Supplementary Note: Residue replacements in a 79-residue minibinder against an archaeal Lrp/AsnC family regulator

Target, an Lrp/AsnC family transcriptional regulator from Archaea: MDEIDMKILDILREDAKTPYYRIAEKVGIGTTTVHSRIQKLIKEGIIERFTTLINYEKLGYDAFFVLGLSVEPDKIEDVAKKISEYDEVQMVGVTTGAHDIVVEVLGENNKTIGKFINEKIKTIEGVRLNPGSIDISFFTEIYKHTHGIKLVK

Starting minibinder, the first template: PTPEEAAAALGVELQRRFRAALGDDRVEVTARPLNKEATKFNVAVYDPKYSDRPVELPYSPKDDPEDLIGLFKAVFVDQ

Predicted complex (target, then binder):
């Protein structure tokens, strides 16, 4: 991977729909070369996938929250995999610190969030239910929601 | 009323409801406005039976208070 590839990645990170001829102009190469470099980045797994960021708040998902879970040590992988199957779940990570698993979730309202916790989280074998085992934090404002860093200065 | 006055009134009403629902007169509930329009609040619920510190949950006046209590129970009250 070279500086040209890094420039291509920086452009796509800002706007993945940037036309290849615009990328070619900015980078100073031919459009066919841009296409072949992007295909190579996909084949090598450097570009994992193209997807869309959706403003779910405008669709009635008024809550974005984080769960911190305490989990039996021999059940952590199974619990993380089970939670990752839920469509509401945006991220599942096994973490260091005060929690064993951290989950980011989109919710509609307090009623559906309470149901999600009771029916989909507390029912998983290995999730601890004693006081302090489940923690919740809601985002009230989000100032930045992006991924990655600029590769070329 | 100001957003702060609305928050104070909301805190009193929610405290009454939480104390009744949890059977615990030690529950303290306060609310803080999150916007000038008084349509979003941060509700801090403290019950020493379930937590060492207040738990903060979102609430809108259009919401059913019983759904907020249900959420608190789902997270903090063991089955």
């Amino acid at each position: 991977m070279d500086e040209i590839d890094m420039k291509i990645l920086d452009i796509l990170r800002e706007d993945a729909k940037t036309p290849y001829y615009r990328i070619a102009e900015k980078v100073g190469i031919g459009t066919t070369t841009v296409h072949s470099r992007i295909q190579k980045l996909i084949k090598e797994g450097i570009i994992e996938r193209f997807t869309t960021l959706i403003n779910y708040e405008k669709l009635g998902y008024d809550a974005f929250f984080v769960l911190g879970l305490s989990v039996e040590p021999d059940k952590i992988e199974d619990v993380a995999k089970k939670i990752s199957e839920y469509d509401e779940v945006q991220m599942v990570g096994v973490t260091t610190g005060a929690h064993d698993i951290v989950v980011e979730v989109l919710g509609e309202n307090n009623k559906t969030i309470g149901k999600f916790i009771n029916e989909k989280i507390k029912t998983i074998e290995g999730v601890r239910l004693n006081p302090g085992s489940i923690d919740i934090s809601f985002f009230t404002e989000i100032y930045k929601h992006t991924h990655g860093i600029k590769l070329v200065k | 009323p100001t957003p702060e006055e609305a928050a104070a009134a909301l805190g009193v009403e929610l405290q009454r409801r939480f104390r009744a629902a949890l059977g615990d007169d030690r529950v303290e509930v306060t609310a803080r406005p999150l916007n000038k329009e008084a349509t979003k609040f941060n509700v801090a619920v403290y019950d020493p039976k379930y937590s060492d510190r207040p738990v903060e949950l979102p609430y809108s006046p259009k919401d059913d208070p019983e759904d907020l209590i249900g959420l608190f129970k789902a997270v903090f009250v063991d089955q």

The target site combined a helical face (Asn110, Lys111, Ile113, Gly114, Ile117, Asn118), strand residues Ile134, Asp135, Ile136 and Phe138, and nearby loops. Greasy side chains lay in its middle and polar or charged groups around them. In the starting model, binder Leu57, Pro58 and Leu71 rested against target Phe138, Asp67 met Asn110 and Lys111, and Val75 and Phe76 reached Ile136. All structures and effects here were computed, by comparing how a structure prediction model rated each interface; none was measured. Each mutant was compared with the template, the best design up to that point.

1. The first mutant carried p.Asp67Asn and p.Ala74Gln, both in binder helix 2. Asp67 had touched target Asn110 and Lys111; Ala74 had sat against Gly114 and Ile117, its backbone hydrogen-bonded to Lys122. The mutant came out behind in the prediction, and the template was kept. Asn67 retained only Lys111, while Gln74 exchanged Ile117 for Asn118. Losing a negative charge beside Lys111 may have contributed, though the two effects cannot be separated.

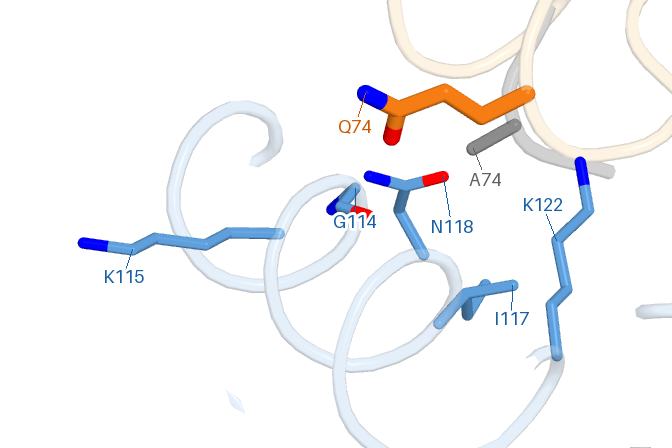
p.Ala74Gln, with the old side chain gray, the new one orange, and target residues Gly114, Lys115, Ile117, Asn118 and Lys122 blue. Only one of the repeated predictions is pictured each time, with dashes for its possible hydrogen bonds; only those that persist from model to model count as bonds in the text.

2. Next came p.Glu56Asp, at a strand residue that only grazed target Phe138, with p.Asp67Pro, at the helix residue facing Asn110 and Lys111. This pair was a poorer predicted binder and was dropped. Pro67 still met both target residues, but binder Leu57 lost Phe138 and Phe76 lost Ile136. Proline lacks the acid's charge and fits poorly within most helices, a likely but unproven cause.

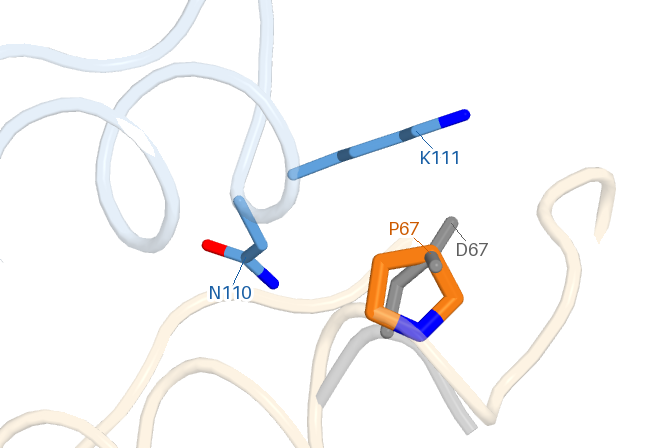
p.Asp67Pro beside target residues Asn110 and Lys111.

3. Three replacements were combined: p.Lys40Leu, p.Leu57Lys and p.Asp67Met. Lys40 had lain near target Glu57, Leu57 against Phe138, and Asp67 against Asn110 and Lys111. The mutant was predicted to be strongly harmful, and the template stood. The model gave no reliable placement, so there were no new contacts to read. The set removed two charges and put another next to greasy Phe138, which plausibly suited the site badly; the share of each was unknown.

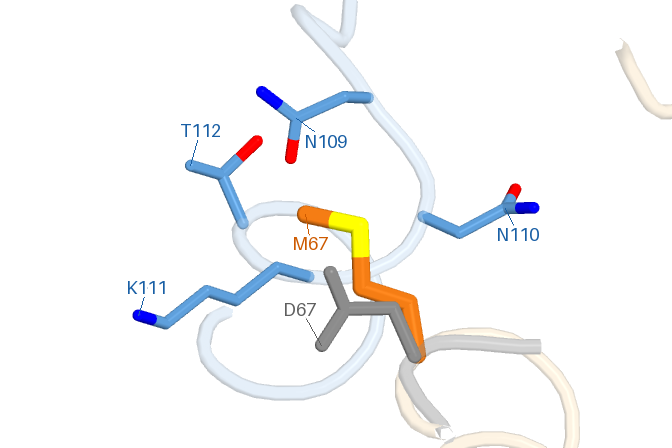
p.Asp67Met laid onto the earlier design's pose, with target residues Asn109, Asn110, Lys111 and Thr112.

4. This mutant joined p.Leu34Phe, p.Asp67Leu and p.Val75Phe. Leu34 had touched target Thr140 from a loop, Asp67 had met Asn110 and Lys111, and Val75 had rested on Ile134 and Ile136. It fell far behind in the prediction and was set aside. Its position on the target was again too uncertain to interpret. Two added aromatic rings and a lost charge were all possible causes.

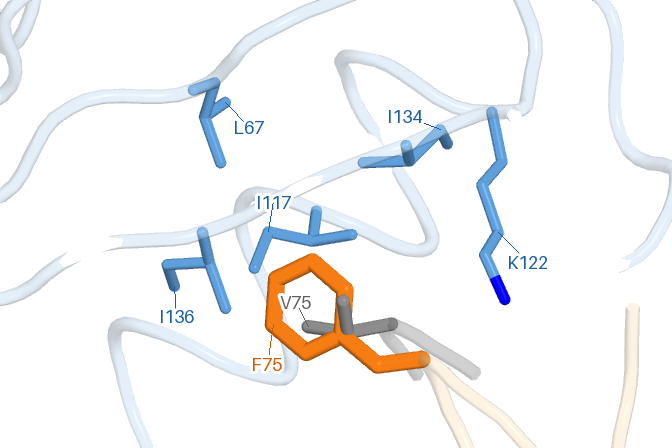
p.Val75Phe, with target residues Leu67, Ile117, Lys122, Ile134 and Ile136.

5. A single replacement, p.Pro58Leu, was made in binder strand 3. Pro58 had hydrogen-bonded to target Asn110 through its backbone and covered part of Phe138. The mutant came out ahead in the prediction and became the template. Leu58 kept both interactions, so the contacts alone did not explain the gain; a larger, flexible greasy side chain beside Phe138 may have filled the space better.

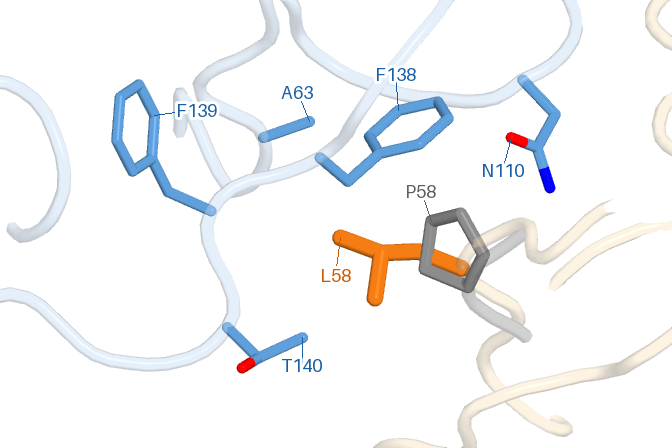
p.Pro58Leu and target residues Ala63, Asn110, Phe138, Phe139 and Thr140.

6. p.Asp67Glu lengthened the acid that met target Asn110 and Lys111 while preserving its charge. It was predicted to be harmful, so Asp67 remained. Glu67 touched the same two residues, and the contacts did not account for the loss. Perhaps the longer side chain fitted less comfortably.

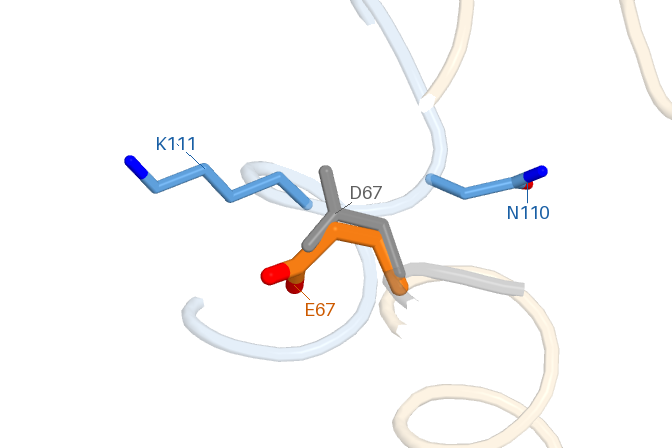
p.Asp67Glu facing target residues Asn110 and Lys111.

7. p.Leu58Gly and p.Ala74Val were tried together. Leu58 covered target Phe138 and made a backbone hydrogen bond to Asn110; Ala74 then held only its backbone bond to Lys122. The mutant was a poorer predicted binder and was not carried forward. Gly58 kept its backbone bond but left Phe138, whereas Val74 gained Ile117 and Asn118. The missing greasy side chain at 58 was a reasonable suspect, although Val74 could not be cleared.

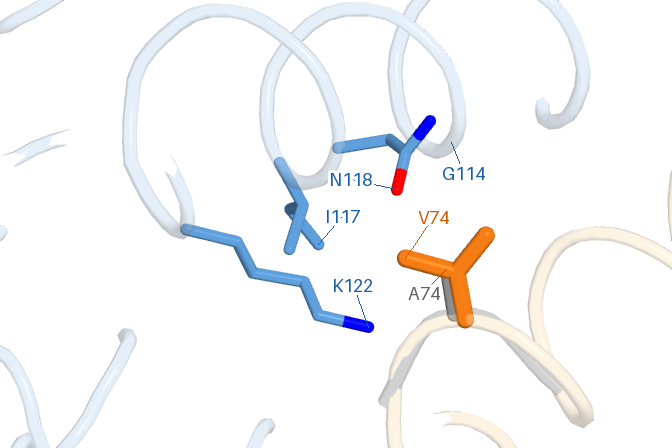
p.Ala74Val among target residues Gly114, Ile117, Asn118 and Lys122.

8. p.Leu34Phe was tested alone, in the loop where Leu34 touched target Thr140. It came out behind in the prediction, and Leu34 was retained. Phe34 still touched Thr140, so the contact list offered no explanation. The bulkier ring may simply have been harder to accommodate.

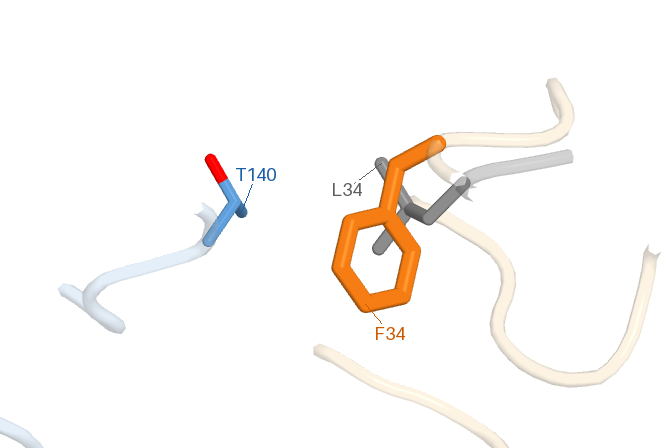
p.Leu34Phe next to target residue Thr140.

9. This mutant combined p.Asp63Glu, in a loop, with p.Lys73Arg, in helix 2. Asp63 had only brushed target Asn109 and Asn110, and Lys73 had no steady contact. The pair was a better predicted binder and became the template. Glu63 now rested on Asn110 and hydrogen-bonded to both its side chain and its backbone; Arg73 still touched nothing steadily. The longer acid's reach probably helped, but Arg73 was not tested separately.

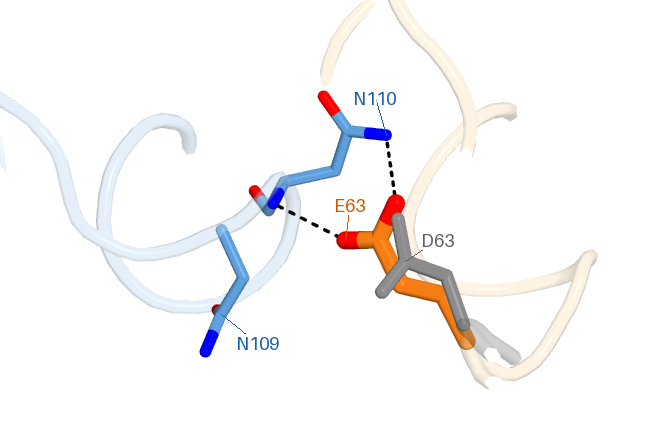
p.Asp63Glu with target residues Asn109 and Asn110.

10. Three replacements followed: p.Leu34Ile, p.Leu71Phe and p.Gln79Arg. Leu34 touched target Thr140, Leu71 lay among Asn110, Ile113 and Phe138, and Gln79 rested on Leu129. The mutant was predicted to be much worse, and the template stayed. Phe71 gained Gly114, Ile117 and Ile136, yet binder Leu57 lost Phe138 and Asp67 lost Asn110. The larger ring may have displaced its neighbors, though the other two changes could also have mattered.

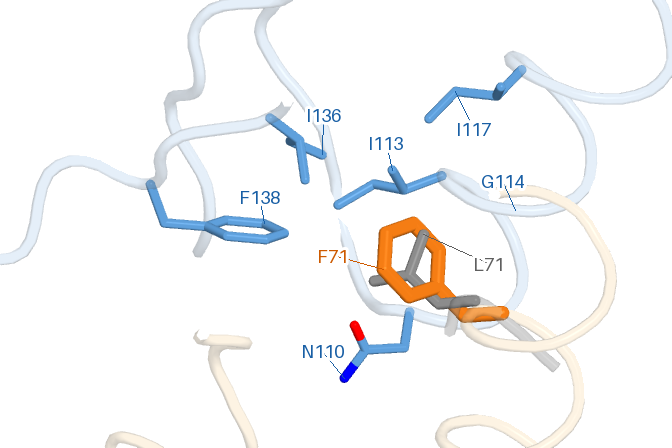
p.Leu71Phe among target residues Asn110, Ile113, Gly114, Ile117, Ile136 and Phe138.

11. p.Glu63Leu replaced the acid that hydrogen-bonded to target Asn110. The effect was predicted to be severely harmful, and Glu63 was kept. Leu63 merely grazed Asn109, and both hydrogen bonds vanished. A greasy side chain cannot form such bonds, which probably explains much of the loss.

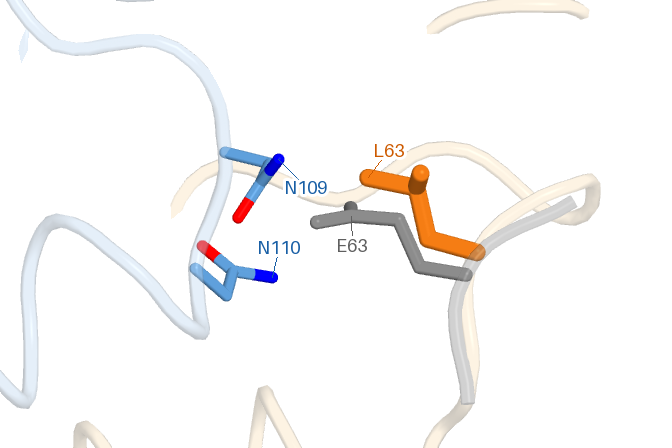
p.Glu63Leu and target residues Asn109 and Asn110.

12. p.Lys62Arg and p.Leu68Phe were introduced together. Binder Lys62 lay loosely near target Asp62, and Leu68 skimmed Asn110. The mutant came out behind in the prediction and was discarded. Arg62 did form a salt bridge with Asp62, while Phe68 remained only lightly in touch with Asn110. The contacts therefore did not explain the result; the added bulk at 68 was one possibility.

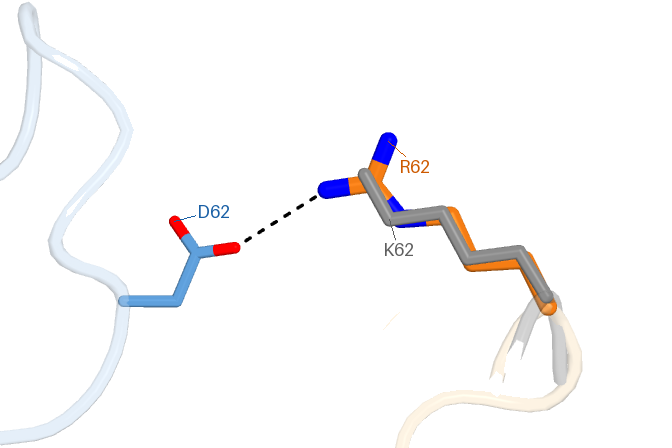
p.Lys62Arg opposite target residue Asp62.

13. p.Leu71Val shortened a helix residue touching target Asn110, Ile113 and Phe138, and p.Asp78Met changed a loop residue whose backbone hydrogen-bonded to Lys122. Together they were predicted to be harmless, leaving the rating essentially unchanged, and the template was retained. Val71 no longer reached Phe138, and Met78 gave up its backbone bond but gained Leu129 and Ile134. New greasy contacts may have offset the losses.

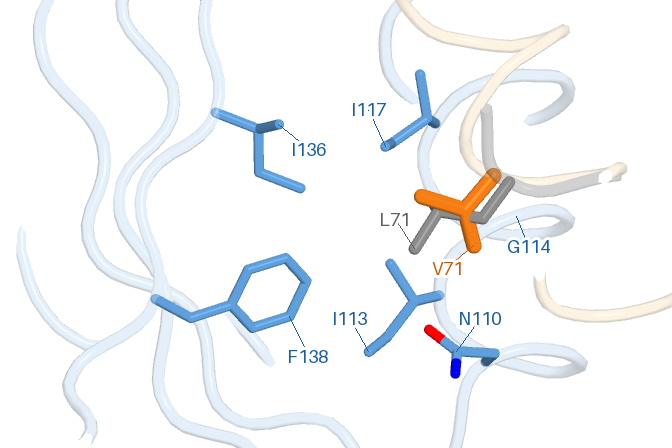
p.Leu71Val, with target residues Asn110, Ile113, Gly114, Ile117, Ile136 and Phe138.

14. p.Leu57Lys was tested alone in strand 3, where Leu57 lay against target Phe138. The mutant fell far behind in the prediction, so Leu57 stayed. Lys57 gained a hydrogen bond to Asn110 and still touched Phe138, but binder Leu34, Glu63 and Phe76 lost contacts elsewhere. A charged group in greasy surroundings was the likely problem, one that the new bond did not repay.

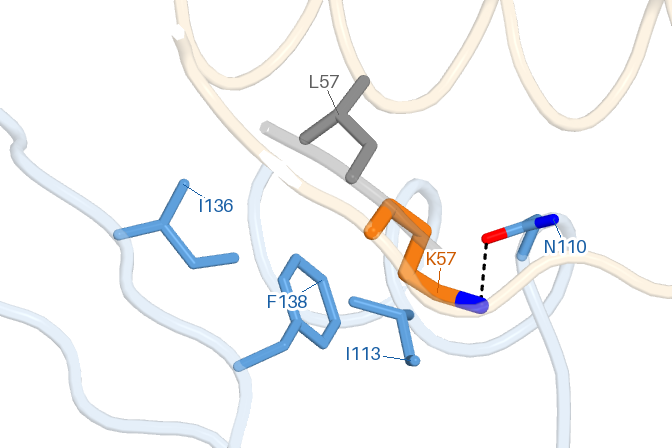
p.Leu57Lys near target residues Asn110, Ile113, Ile136 and Phe138.

15. p.Gln79Arg changed the last binder residue, which rested on target Leu129. It made almost no difference in the prediction, and Gln79 was kept. Arg79 only skimmed Lys122 and Leu129, while binder Ala74 picked up Ile117. This chain end appeared tolerant, perhaps because neither polar side chain was held firmly.

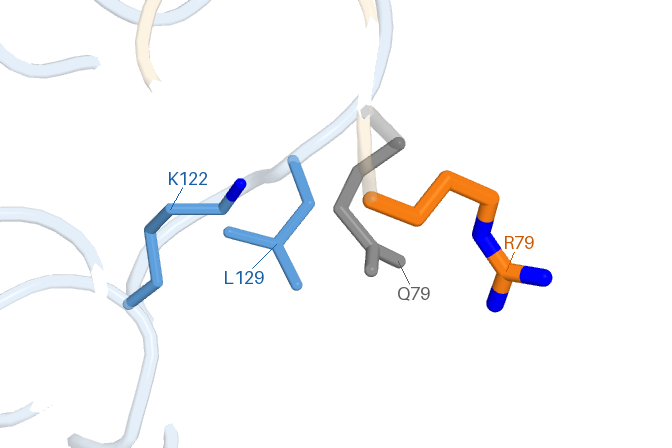
p.Gln79Arg by target residues Lys122 and Leu129.

16. The next mutant held p.Leu58Ile, p.Leu68Gln and p.Ala74Gly. Leu58 covered target Phe138 and bonded to Asn110 through its backbone, Leu68 grazed Asn110, and Ala74 bonded to Lys122 through its backbone. It was a poorer predicted binder and went no further. All three positions kept their contacts, but binder Lys40 exchanged its salt bridge with Glu57 for a hydrogen bond to the backbone of Asp62, and Leu71 lost Phe138. Glycine may have loosened the helix, though no single change could be blamed.

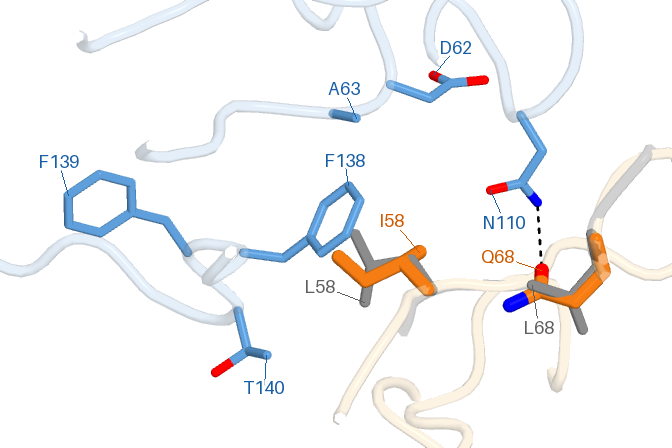
p.Leu58Ile and p.Leu68Gln, with target residues Asp62, Ala63, Asn110, Phe138, Phe139 and Thr140.

17. p.Glu63Thr put a short, uncharged polar side chain where Glu63 had hydrogen-bonded to target Asn110. This was predicted to be harmful, and the template remained. Thr63 made no steady contact, and binder Phe76 lost Ile136. Threonine was probably too short to replace the acid's reach.

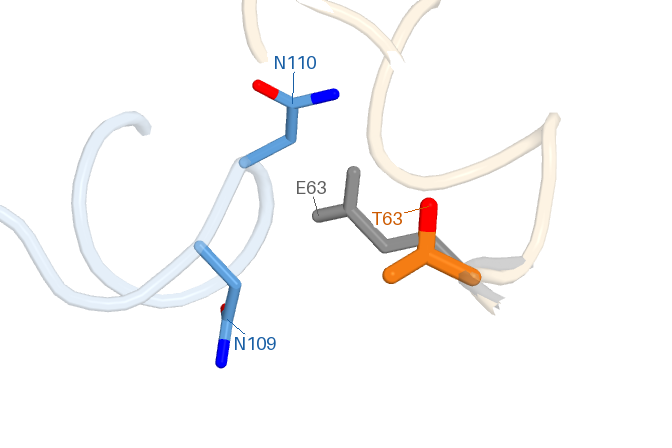
p.Glu63Thr, with target residues Asn109 and Asn110.

18. p.Asn42Ala, p.Glu56Asp and p.Phe76Val were combined. Asn42 had no steady target contact, Glu56 grazed Phe138, and Phe76 rested on Ile136. The mutant came out ahead in the prediction and became the template. Val76 gave up Ile136 and only skimmed Lys122, but binder Val77 gained Leu129 and Asn130, and Ala74 gained Ile117. The smaller residue at 76 may have let its neighbors settle closer; the credit could not be divided.

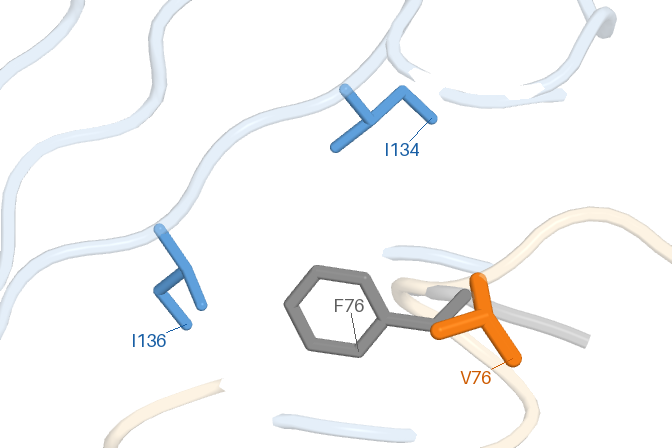
p.Phe76Val near target residues Ile134 and Ile136.

19. The final mutant joined p.Asp67Asn, p.Leu71Ile and p.Ala74Gly, all in helix 2. Asp67 met target Asn110 and Lys111, Leu71 met Asn110, Ile113 and Phe138, and Ala74 touched Ile117 and bonded to Lys122 through its backbone. It was predicted to be strongly harmful, and the template was unchanged. Ile71 lost Phe138, and Gly74 was left with only glancing contacts. Weaker greasy packing was a likely factor, but the changes were not separated.

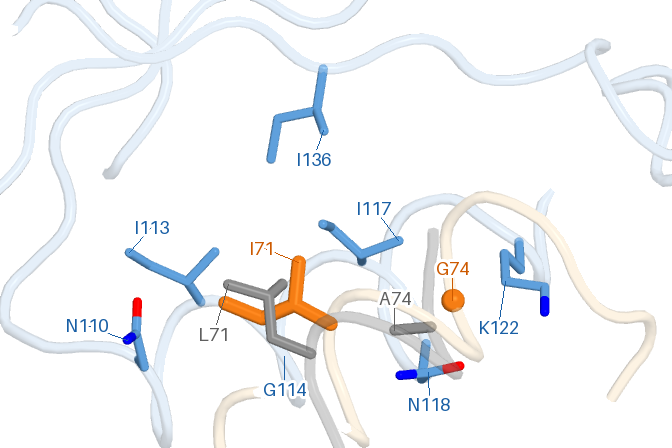
p.Leu71Ile and p.Ala74Gly, with target residues Asn110, Ile113, Gly114, Ile117, Asn118, Lys122 and Ile136.

The best design was therefore the mutant from paragraph 18, which also carried p.Pro58Leu, p.Asp63Glu and p.Lys73Arg. It was predicted to be a far better binder than the starting design.

Final minibinder: PTPEEAAAALGVELQRRFRAALGDDRVEVTARPLNKEATKFAVAVYDPKYSDRPVDLLYSPKEDPEDLIGLFRAVVVDQ

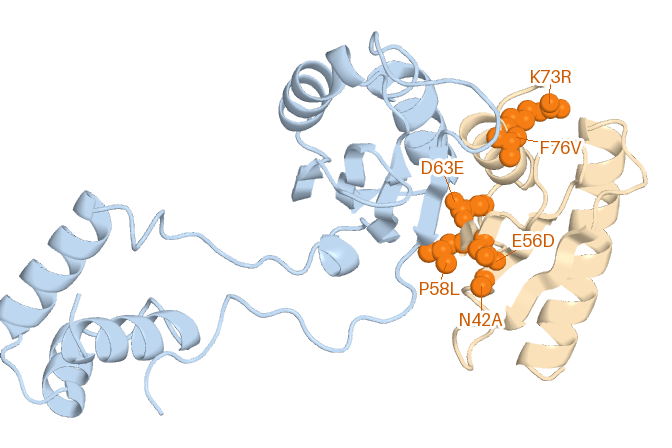
The whole final complex, with the target pale blue, the binder pale orange, and side chains that differ from the start as orange spheres.

What this target wants from a binder

The predictions favored a greasy center. Leucine at binder 57 suited target Phe138, and lysine there was strongly disfavored even alone. Leucine at 58 improved on proline; glycine and isoleucine appeared only in losing combinations. Leucine at 71 remained the safest choice: valine was tolerated alongside p.Asp78Met, while phenylalanine and isoleucine belonged to much poorer combinations. At 34, leucine was preferred to phenylalanine.

Around that center, the predictions favored well-placed acids. Glutamate at 63 engaged target Asn110, and both leucine and threonine lost that grip. At 67, aspartate facing Asn110 and Lys111 was preferred to glutamate; the other replacements there all lost, but always in company. Lys40 and Arg53 formed modelled salt bridges with target Glu57 and Asp135 and seemed worth keeping.

Small residues suited the end of helix 2. Alanine at 74 outlasted glutamine, valine and glycine, although none was tested alone. Valine at 75 covered Ile136, and valine at 76 arrived with a predicted gain shared by two other changes. Position 79 accepted glutamine or arginine about equally. Overall, the predictions advise against placing charge beside Phe138, removing the acid at 63, or assuming that a larger side chain or an extra contact will improve the fit.